The surface this antibody covers is a patch of strands and adjoining loops on the AraC-type arabinose-binding/dimerisation domain-containing protein from Paenibacillaceae. The binder is an Fv with a heavy chain (HC) and a light chain (LC), each numbered sequentially rather than by an antibody scheme. Every structure and binding outcome here comes from a prediction model, and none is measured.

Target: MQTYDLNNHLESAPKHIGALMGFERTKVLQLQLRAGAFVPEHDTDADVLIIVQKGTAVFDFSGKQVELTPQTLLHMPPLEKHSVRALDEDVEMVVIRIER

Starting design: VH: QVKLVESGGGVVQPGRSLRLSCEASGFSYDFGEVHWVRQAPGKGLEWVAVINIPLDITYYADSVKGRFTISRDNSKNTVFMQMDSLRAEDTAVYYCHREDFDGDDLDDYWGQGTLVTVSS VL: DIQMTQSPSTLSASVGDRVTITCRASQSVYNFLAWYQQKAGKAPKLLIYKSDTLLSGVPSRFSGSGSETDFTLTISSLQPDDVATYYCQQEFSVELTFGQGTKVEIK

Computed backbone of the complex, before any changes:
């Protein structure tokens, strides 16, 4: 077994998107956003699970907004368009990308 | 000993296409962003586009949006930029560029550039 | 688009002079500003990121300051090796816009 530290990288950049580990069809990433930062609308050809470590993320799905907190889990199927932003606090997320 | 090498530059007529390549060596394939930056002869640096490799998302400067497309080869550590409908103002040296954090320091890598000339 | 305006466009100074280059953003980029040096015929080289953080190997005569919209690159004692064009770049937005550049020459 192996553990991976979920370090905060936002002292150095307004957003951090980095790989933590991967196996088979699965890639695990960190996504961290300074307050006010965002990732514009995009999609991916994979299932995506998102867990928030700290803060609140706001996802926009073609006009429908969903707040994620440390108490929520988000699943997105392949090719679902979305954007994500931090509001007035930094947000730290773990993103699990699973190819079908 | 990370290296970036651009290729695919050349002389073309307006309206034609070119495909640039940026090949990286000496590191892991699955992190960071790759940027394209261009510099017209005697002019300043202009950011052109980026691909975020972990999320596989792209963004483009307004001056090239709709004409340029970044892609990558999943089996190689190579990023491509397809440049369609080329114009005289696209004449420049094109650099690929990476910025990565490895925890403590910012890693900043540039290729040596590839020249694209668009003229009749 | 966040526009970056550098001043001056060209700067001539003597060896040993203190040189100051300014960069102004059209909106706040917080401290996410980088300074690049480019010598003729070469790729750009990063000197400073996060407004004031010097990369390893960059001479200590280089320093950066500022936040929000107003930023400064300072060379405390200009050397012949510092003849180059200097660019600021904001790294806050997705579109990483550059300033138009400042050419530094020795008198």
């Amino acid at each position: 077994m192996q553990t991976y530290d979920l370090n905060n990288h936002l002292e150095s950049a307004p957003k951090h998107i980095g790989a933590l580990m991967g196996f088979e069809r699965t890639k695990v990433l960190q996504l961290q956003l300074r307050a006010g930062a965002f990732v514009p609308e995009h999609d991916t050809d994979a299932d995506v699970l998102i867990i928030v470590q700290k803060g609140t993320a706001v996802f926009d799905f073609s006009g429908k907004q969903v707040e994620l907190t440390p108490q929520t889990l988000l699943h997105m199927p392949p090719l679902e368009k979305h954007s994500v932003r931090a509001l007035d606090e930094d947000v730290e997320m773990v993103v699990i990308r699973i190819e079908r | 000993q990370v290296k970036l090498v651009e290729s695919g530059g050349g002389v073309v007529q307006p309206g034609r296409s070119l495909r640039l390549s940026c090949e990286a060596s000496g590191f892991s394939y699955d992190f960071g962003e790759v940027h394209w930056v261009r510099q017209a002869p005697g002019k300043g640096l202009e950011w052109v586009a980026v691909i975020n490799i972990p999320l596989d998302i792209t963004y483009y400067a307004d001056s090239v949006k709709g004409r340029f497309t970044i892609s990558r080869d999943n089996s190689k550590n190579t990023v491509f930029m397809q440049m369609d409908s080329l114009r005289a103002e696209d004449t420049a040296v094109y650099y690929c560029h990476r910025e990565d954090f490895d925890g403590d320091d910012l890693d900043d890598y540039w290729g040596q550039g590839t020249l694209v000339t668009v003229s009749s | 688009d966040i526009q970056m305006t550098q001043s001056p466009s060209t700067l001539s100074a003597s060896v040993g002079d203190r040189v100051t280059i300014t960069c102004r953003a059209s909106q706040s980029v917080y401290n996410f500003l980088a300074w690049y040096q480019q010598k003729a015929g070469k790729a750009p080289k990063l000197l400073i990121y996060k407004s004031d953080t010097l990369l390893s190997g960059v001479p200590s005569r280089f320093s950066g300051s500022g936040s929000e919209t107003d930023f400064t690159l300072t060379i405390s004692s200009l050397q012949p090796d510092d003849v180059a064009t200097y660019y600021c770049q904001q790294e806050f937005s997705v579109e990483l816009t550059f300033g138009q550049g400042t050419k530094v020459e020795i008198k």

Binder residues always carry HC or LC, and residues without a prefix belong to the target. Each trial edits the best design so far and is compared with it.

Q: HC P54, in CDR-H2, only grazes the target's I17 and L29. What does HC P54->R do?

A: It comes out behind in the prediction, and the starting design stays. The model cannot place this variant with confidence, so there are no new contacts to read. A long, positive side chain may be a poor match for two hydrophobic residues with K27 nearby.

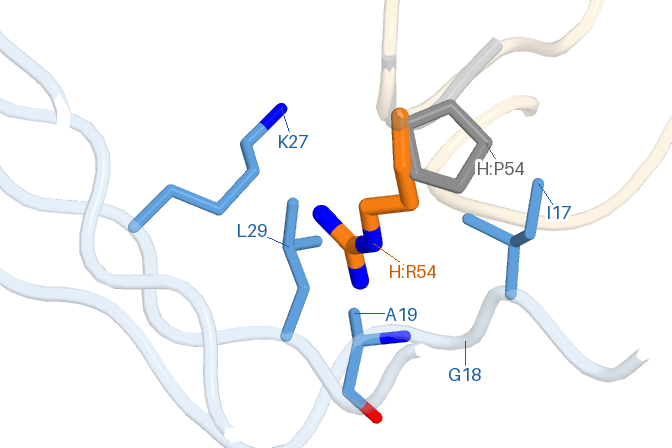
HC P54->R is laid onto the earlier design's pose near I17, K27 and L29, with the old side chain in gray, the new one in orange and target residues in blue. In every panel, a dashed line is a polar contact in that particular model; the text goes by what most predictions agree on, which may be fewer bonds.

Q: LC V94, in CDR-L3, rests against P40. How does LC V94->W compare?

A: It is far superior by the score and becomes the best design so far. The tryptophan lies against K15, I17, F38, V39 and P40 and makes a hydrogen bond to the backbone of F38. Elsewhere, the backbone of HC P54 gains a hydrogen bond to R97. The broad indole ring probably covers a largely nonpolar surface that valine is too small to span, and its NH offers a hydrogen-bond donor as well.

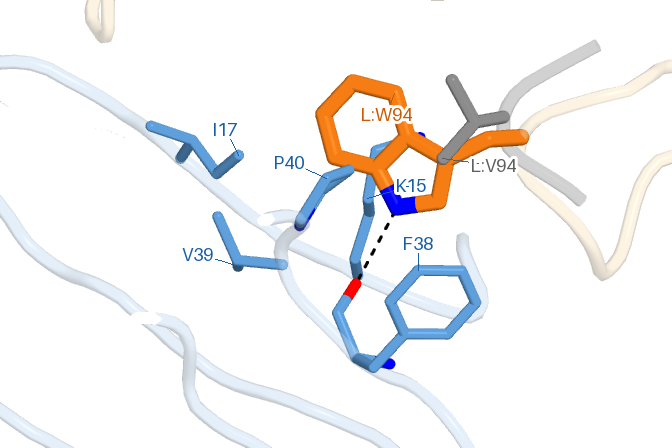
LC V94->W is shown with K15, I17, F38, V39 and P40.

Q: In CDR-H1, HC F31 touches A19, while HC G32 has no lasting target contact. HC P54 now sits against I17 and bonds to R97 through its backbone. What follows from HC F31->E, HC G32->S and HC P54->L together?

A: The trio comes out ahead in the prediction, and all three edits are carried forward. HC L54 keeps the bond to R97 and reaches I17, G18 and L29. HC E31 only brushes A19, and HC S32 stays off the target. Leucine's wider nonpolar contact is a plausible source of the gain, but the trial cannot separate the three edits.

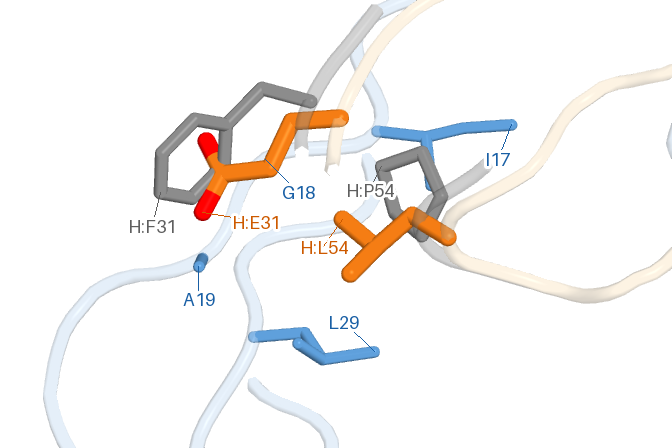
HC P54->L and HC F31->E are shown with I17, G18, A19 and L29.

Q: In CDR-H2, HC I57 meets P40 and H42, and HC Y59 meets F38 and P40. LC E91, in CDR-L3, hardly reaches P14. Where do HC I57->Y, HC Y59->M and LC E91->M leave the design?

A: They leave it inferior by the score, so none is kept. Both new HC side chains hold on to P40, but the contacts with H42 and F38 disappear. LC M91 still hardly reaches P14, and HC F101 picks up A13. Thinner coverage on either side of P40 may explain the setback, though no single edit can be blamed.

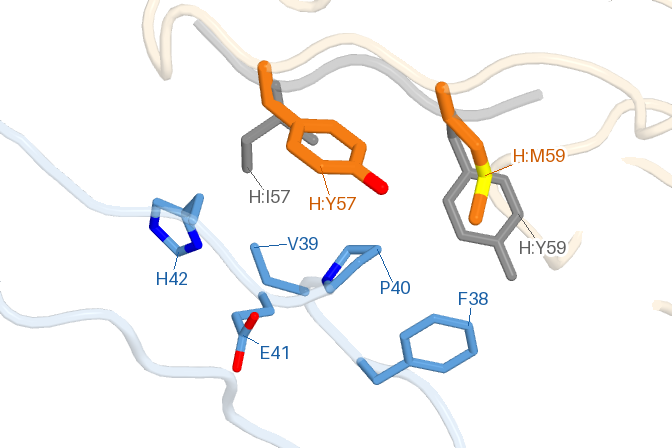
HC I57->Y and HC Y59->M are shown beside the target stretch from F38 to H42.

Q: HC F101, in CDR-H3, leans on S12. LC W94 covers K15, I17 and F38 to P40, with its bond to the F38 backbone. What about HC F101->T with LC W94->Y?

A: The prediction puts this pair behind, and it is dropped. HC T101 has no stable contact with the target. LC Y94 retains only K15 and P40 and loses the hydrogen bond, although HC I57 gains V39. Tyrosine apparently cannot reproduce the shape and donor position of the indole, but the lost S12 contact could also contribute.

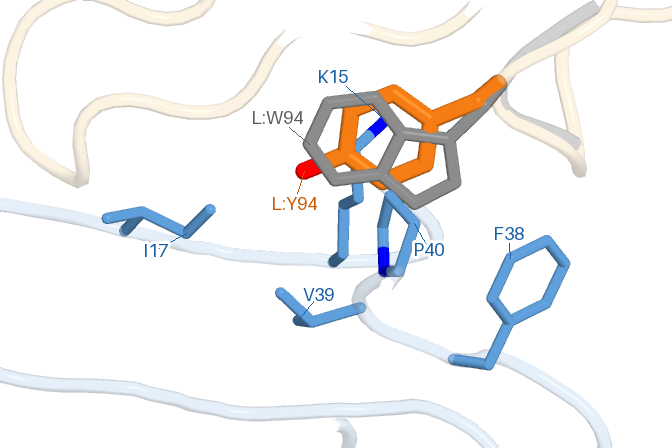
LC W94->Y is shown with K15, I17, F38, V39 and P40.

Q: HC I57 lies against P40 and H42. What happens with HC I57->R alone?

A: The variant falls far behind in the prediction and is set aside. Arginine still touches both residues and even adds a hydrogen bond to the backbone of E41, so the contacts do not explain the drop. One possibility is that confining a flexible, charged side chain here costs more than the new bond returns.

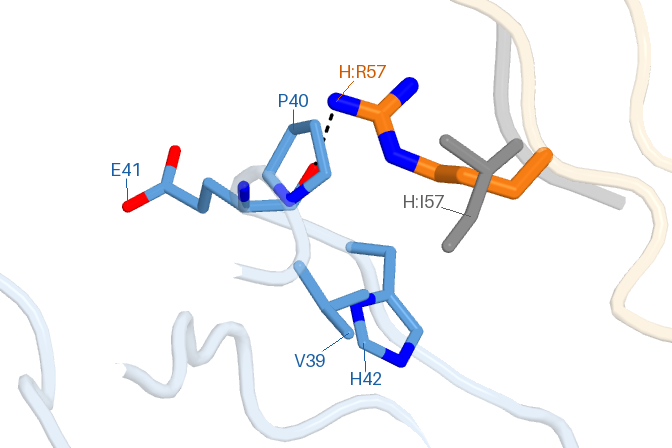
HC I57->R is shown with V39, P40, E41 and H42.

Q: LC F92, in CDR-L3, sits against P14, G36 and A37, while LC W94 spans K15, I17 and F38 to P40 and bonds to the F38 backbone. How do LC F92->D and LC W94->N fare?

A: By the score they are far inferior, and both aromatic residues stay. LC D92 merely skims P14, and LC N94 keeps the hydrogen bond but none of the packing. The salt bridge from HC E33 to K15 is lost, as are the hydrogen bonds from the HC L54 backbone to R97 and from LC Y30 to the A35 backbone. New contacts of HC N52 with I17, HC L55 with L29 and HC I57 with V39 do not compensate. Small polar side chains probably leave too much of this surface uncovered.

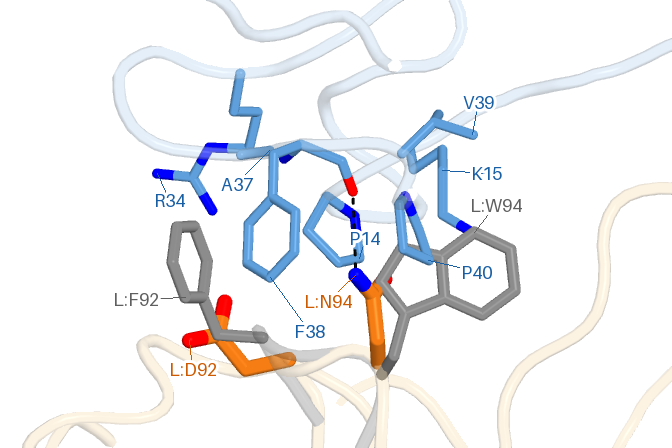
LC W94->N and LC F92->D are shown with P14, K15, A37, F38 and P40.

Q: HC L55, in CDR-H2, rests on I17, and LC E91 makes only faint contact with P14. What comes of HC L55->V with LC E91->Y?

A: This pair is superior by the score and gives the new best design so far. HC V55 keeps I17, and LC Y91 now presses against P14. HC D102 gains a hydrogen bond to H9 and contacts with H9 and A13, while the HC L54 bond to R97 and the LC K50 contact with S12 go. Aromatic rings often stack well on proline, so the tyrosine may help, but the shorter valine or the shifted contacts could matter too.

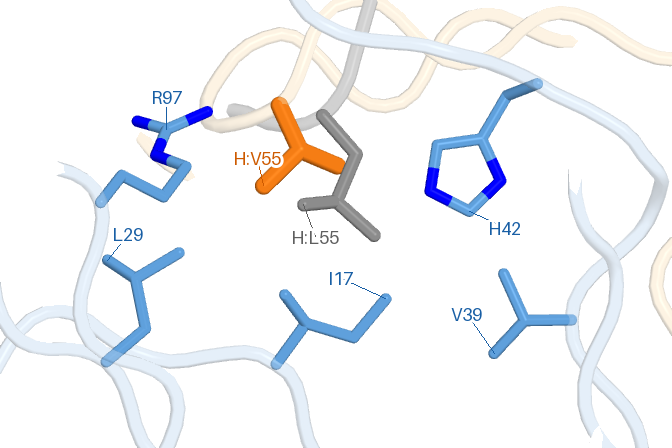
HC L55->V is shown with I17, L29, V39, H42 and R97.

Q: LC F32, in CDR-L1, touches A13, P14 and R34. What does the hydroxyl of LC F32->Y change?

A: The prediction is about level, so phenylalanine stays. Tyrosine keeps those contacts, adds S12, and forms hydrogen bonds to R34 and the backbones of L10 and A13. LC F92 gains R34, while HC L54 loses A19 and HC D102 loses A13. The new bonds may do little more than replace bonds to water, or the losses may offset them.

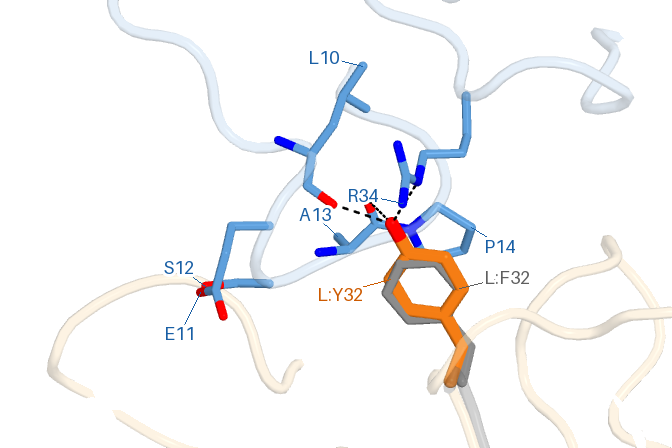
LC F32->Y is shown with L10, S12, A13, P14 and R34.

Q: HC D102, in CDR-H3, bonds to H9 and lies against H9, S12 and A13. How does the longer acid of HC D102->E do?

A: It is roughly equal by the score and is not adopted. Glutamate forms hydrogen bonds to H9 and H16, and its packing shifts to A13 and H16. Either acid seems able to find a histidine partner here.

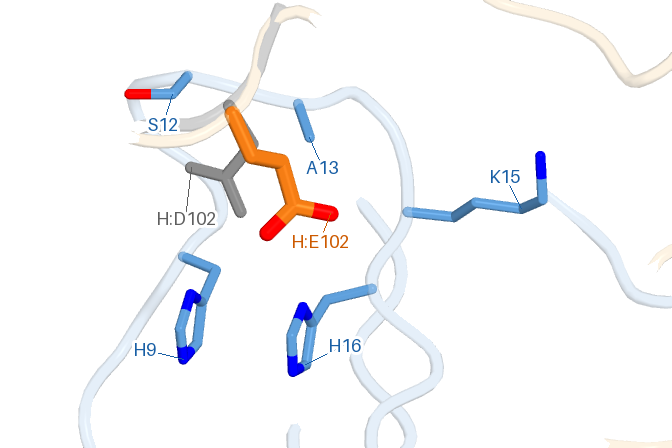
HC D102->E is shown with H9, S12, A13 and H16.

Q: In CDR-H2, HC N52 scarcely meets I17, and HC Y59 covers F38 and P40. What is the result of HC N52->W with HC Y59->N?

A: The design comes out far behind in the prediction, and neither edit survives. HC W52 reaches K15 and I17, while HC N59 keeps P40 but loses F38. The new tryptophan might crowd a region that LC W94 already occupies. Alternatively, the missing ring at HC 59 may be the cost, since the methionine variant also lost F38 and fell behind.

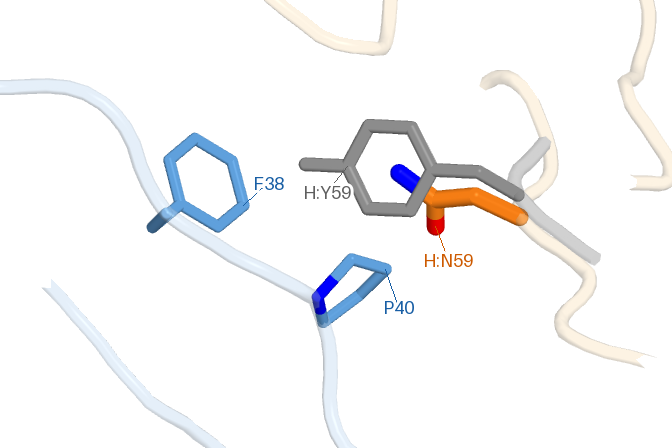
HC Y59->N is shown with F38 and P40.

Q: HC T58, in CDR-H2, makes only glancing contact with P40. Does HC T58->S make a difference?

A: The two versions are about even in the prediction, and threonine remains. Serine has no persistent target contact, which suggests that the glancing one contributes little.

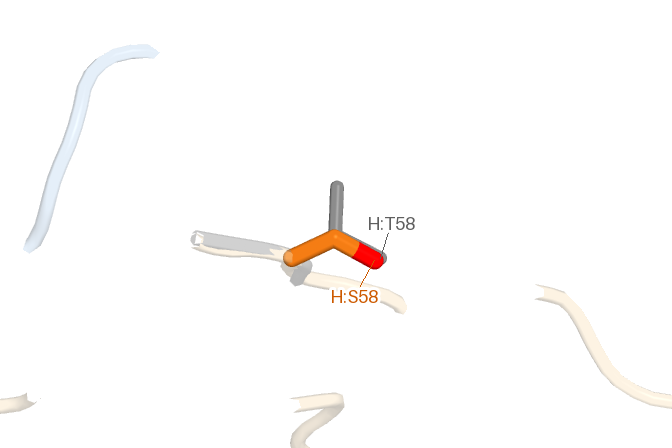
HC T58->S is shown with no target residue close enough to draw.

Q: LC F92 lies against P14, G36 and A37. How does LC F92->Y turn out?

A: The score rates it much the same, so the design is unchanged. Tyrosine forms hydrogen bonds to the backbones of A35, G36 and A37, but packs only against A37. It appears to trade nonpolar contact for polar contact at about equal value.

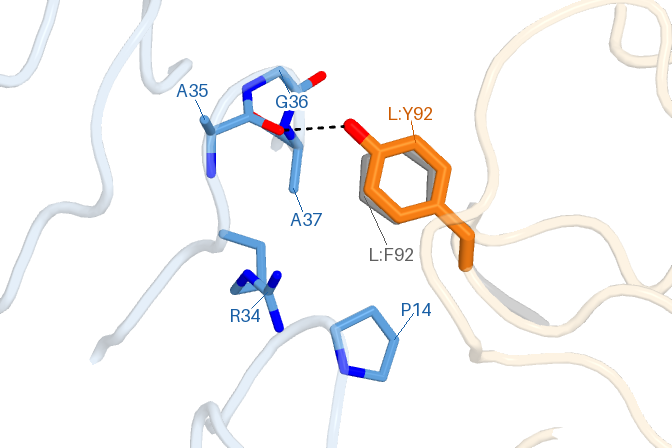
LC F92->Y is shown with P14, A35, G36 and A37.

Q: HC T58 still just brushes P40. What about HC T58->A?

A: It comes out neither ahead nor behind in the prediction and is not kept. Like serine, alanine stays clear of the target. Neither the branch nor the hydroxyl of threonine seems to be needed.

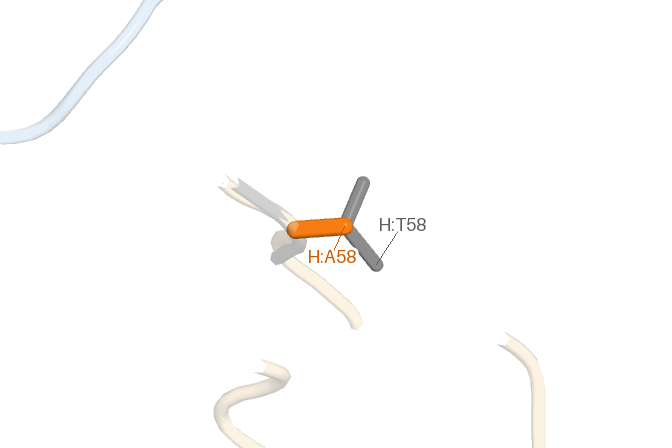
HC T58->A is shown with no target residue near enough to appear.

Q: HC L54 covers I17, G18, A19 and L29, HC V55 touches I17, and LC F32 meets A13, P14 and R34. What do HC L54->S, HC V55->T and LC F32->E do together?

A: The variant is far inferior by the score and is discarded. The model finds no reliable placement for it, so its contacts cannot be read. Making three nonpolar side chains polar or charged probably weakens two parts of the predicted interface at once, though each edit's share is unknown.

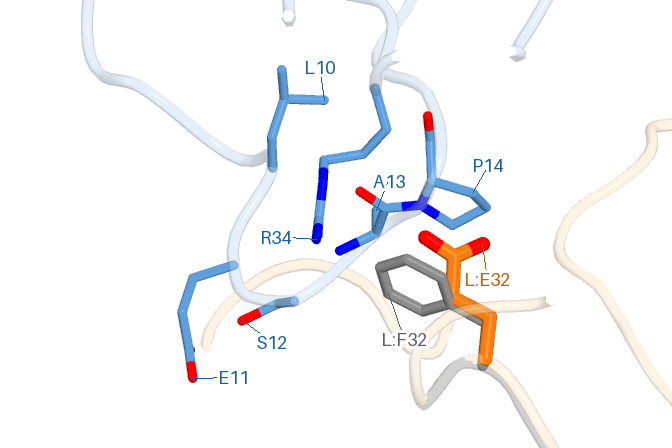
LC F32->E is laid onto the earlier design's pose near A13, P14 and R34.

Q: LC Y30, in CDR-L1, rests on R34 and bonds to the backbone of A35. Where does LC Y30->S land?

A: It lands about level in the prediction, and tyrosine stays. Serine gives up both interactions and makes a hydrogen bond to R34 instead. This part of the interface seems to accept either a ring or a small polar group.

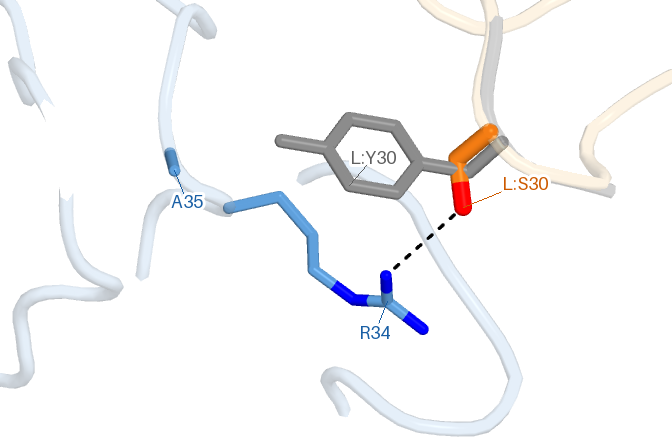
LC Y30->S is shown with R34 and A35.

The best design overall carries HC F31->E, HC G32->S, HC P54->L, HC L55->V, LC E91->Y and LC V94->W. It comes out far ahead of the start in the prediction, and its interface is modelled with confidence.

Final design: VH: QVKLVESGGGVVQPGRSLRLSCEASGFSYDESEVHWVRQAPGKGLEWVAVINILVDITYYADSVKGRFTISRDNSKNTVFMQMDSLRAEDTAVYYCHREDFDGDDLDDYWGQGTLVTVSS VL: DIQMTQSPSTLSASVGDRVTITCRASQSVYNFLAWYQQKAGKAPKLLIYKSDTLLSGVPSRFSGSGSETDFTLTISSLQPDDVATYYCQQYFSWELTFGQGTKVEIK

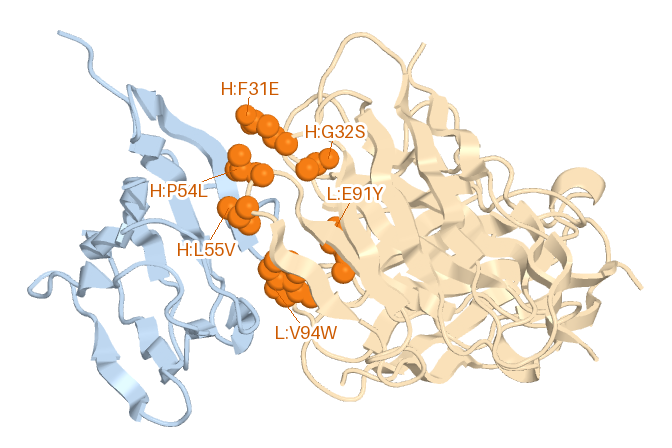
The whole final complex is shown with the target in pale blue, the binder in pale orange and the side chains that differ from the start as orange spheres.

For this target, the predictions most clearly favor tryptophan at LC 94, covering K15, I17 and F38 to P40 while bonding to the F38 backbone. They also favor aliphatic side chains at HC 54 and HC 55 over I17 and its surroundings, and aromatic rings at LC 32, LC 91 and LC 92 around P14, though that evidence comes mostly from combined edits. Isoleucine at HC 57 and tyrosine at HC 59 are the preferred residues among those tried beside P40. The polar contacts include HC E33 with K15 and an acid at HC 102 with H9, while HC 58 and LC 30 tolerate smaller side chains.

The predictions argue against arginine at HC 54 or HC 57, and against replacing the main nonpolar contacts with small polar or charged groups. Extra hydrogen bonds bring no clear predicted gain by themselves, so the favored approach is to cover the nonpolar surface with side chains that fit its shape.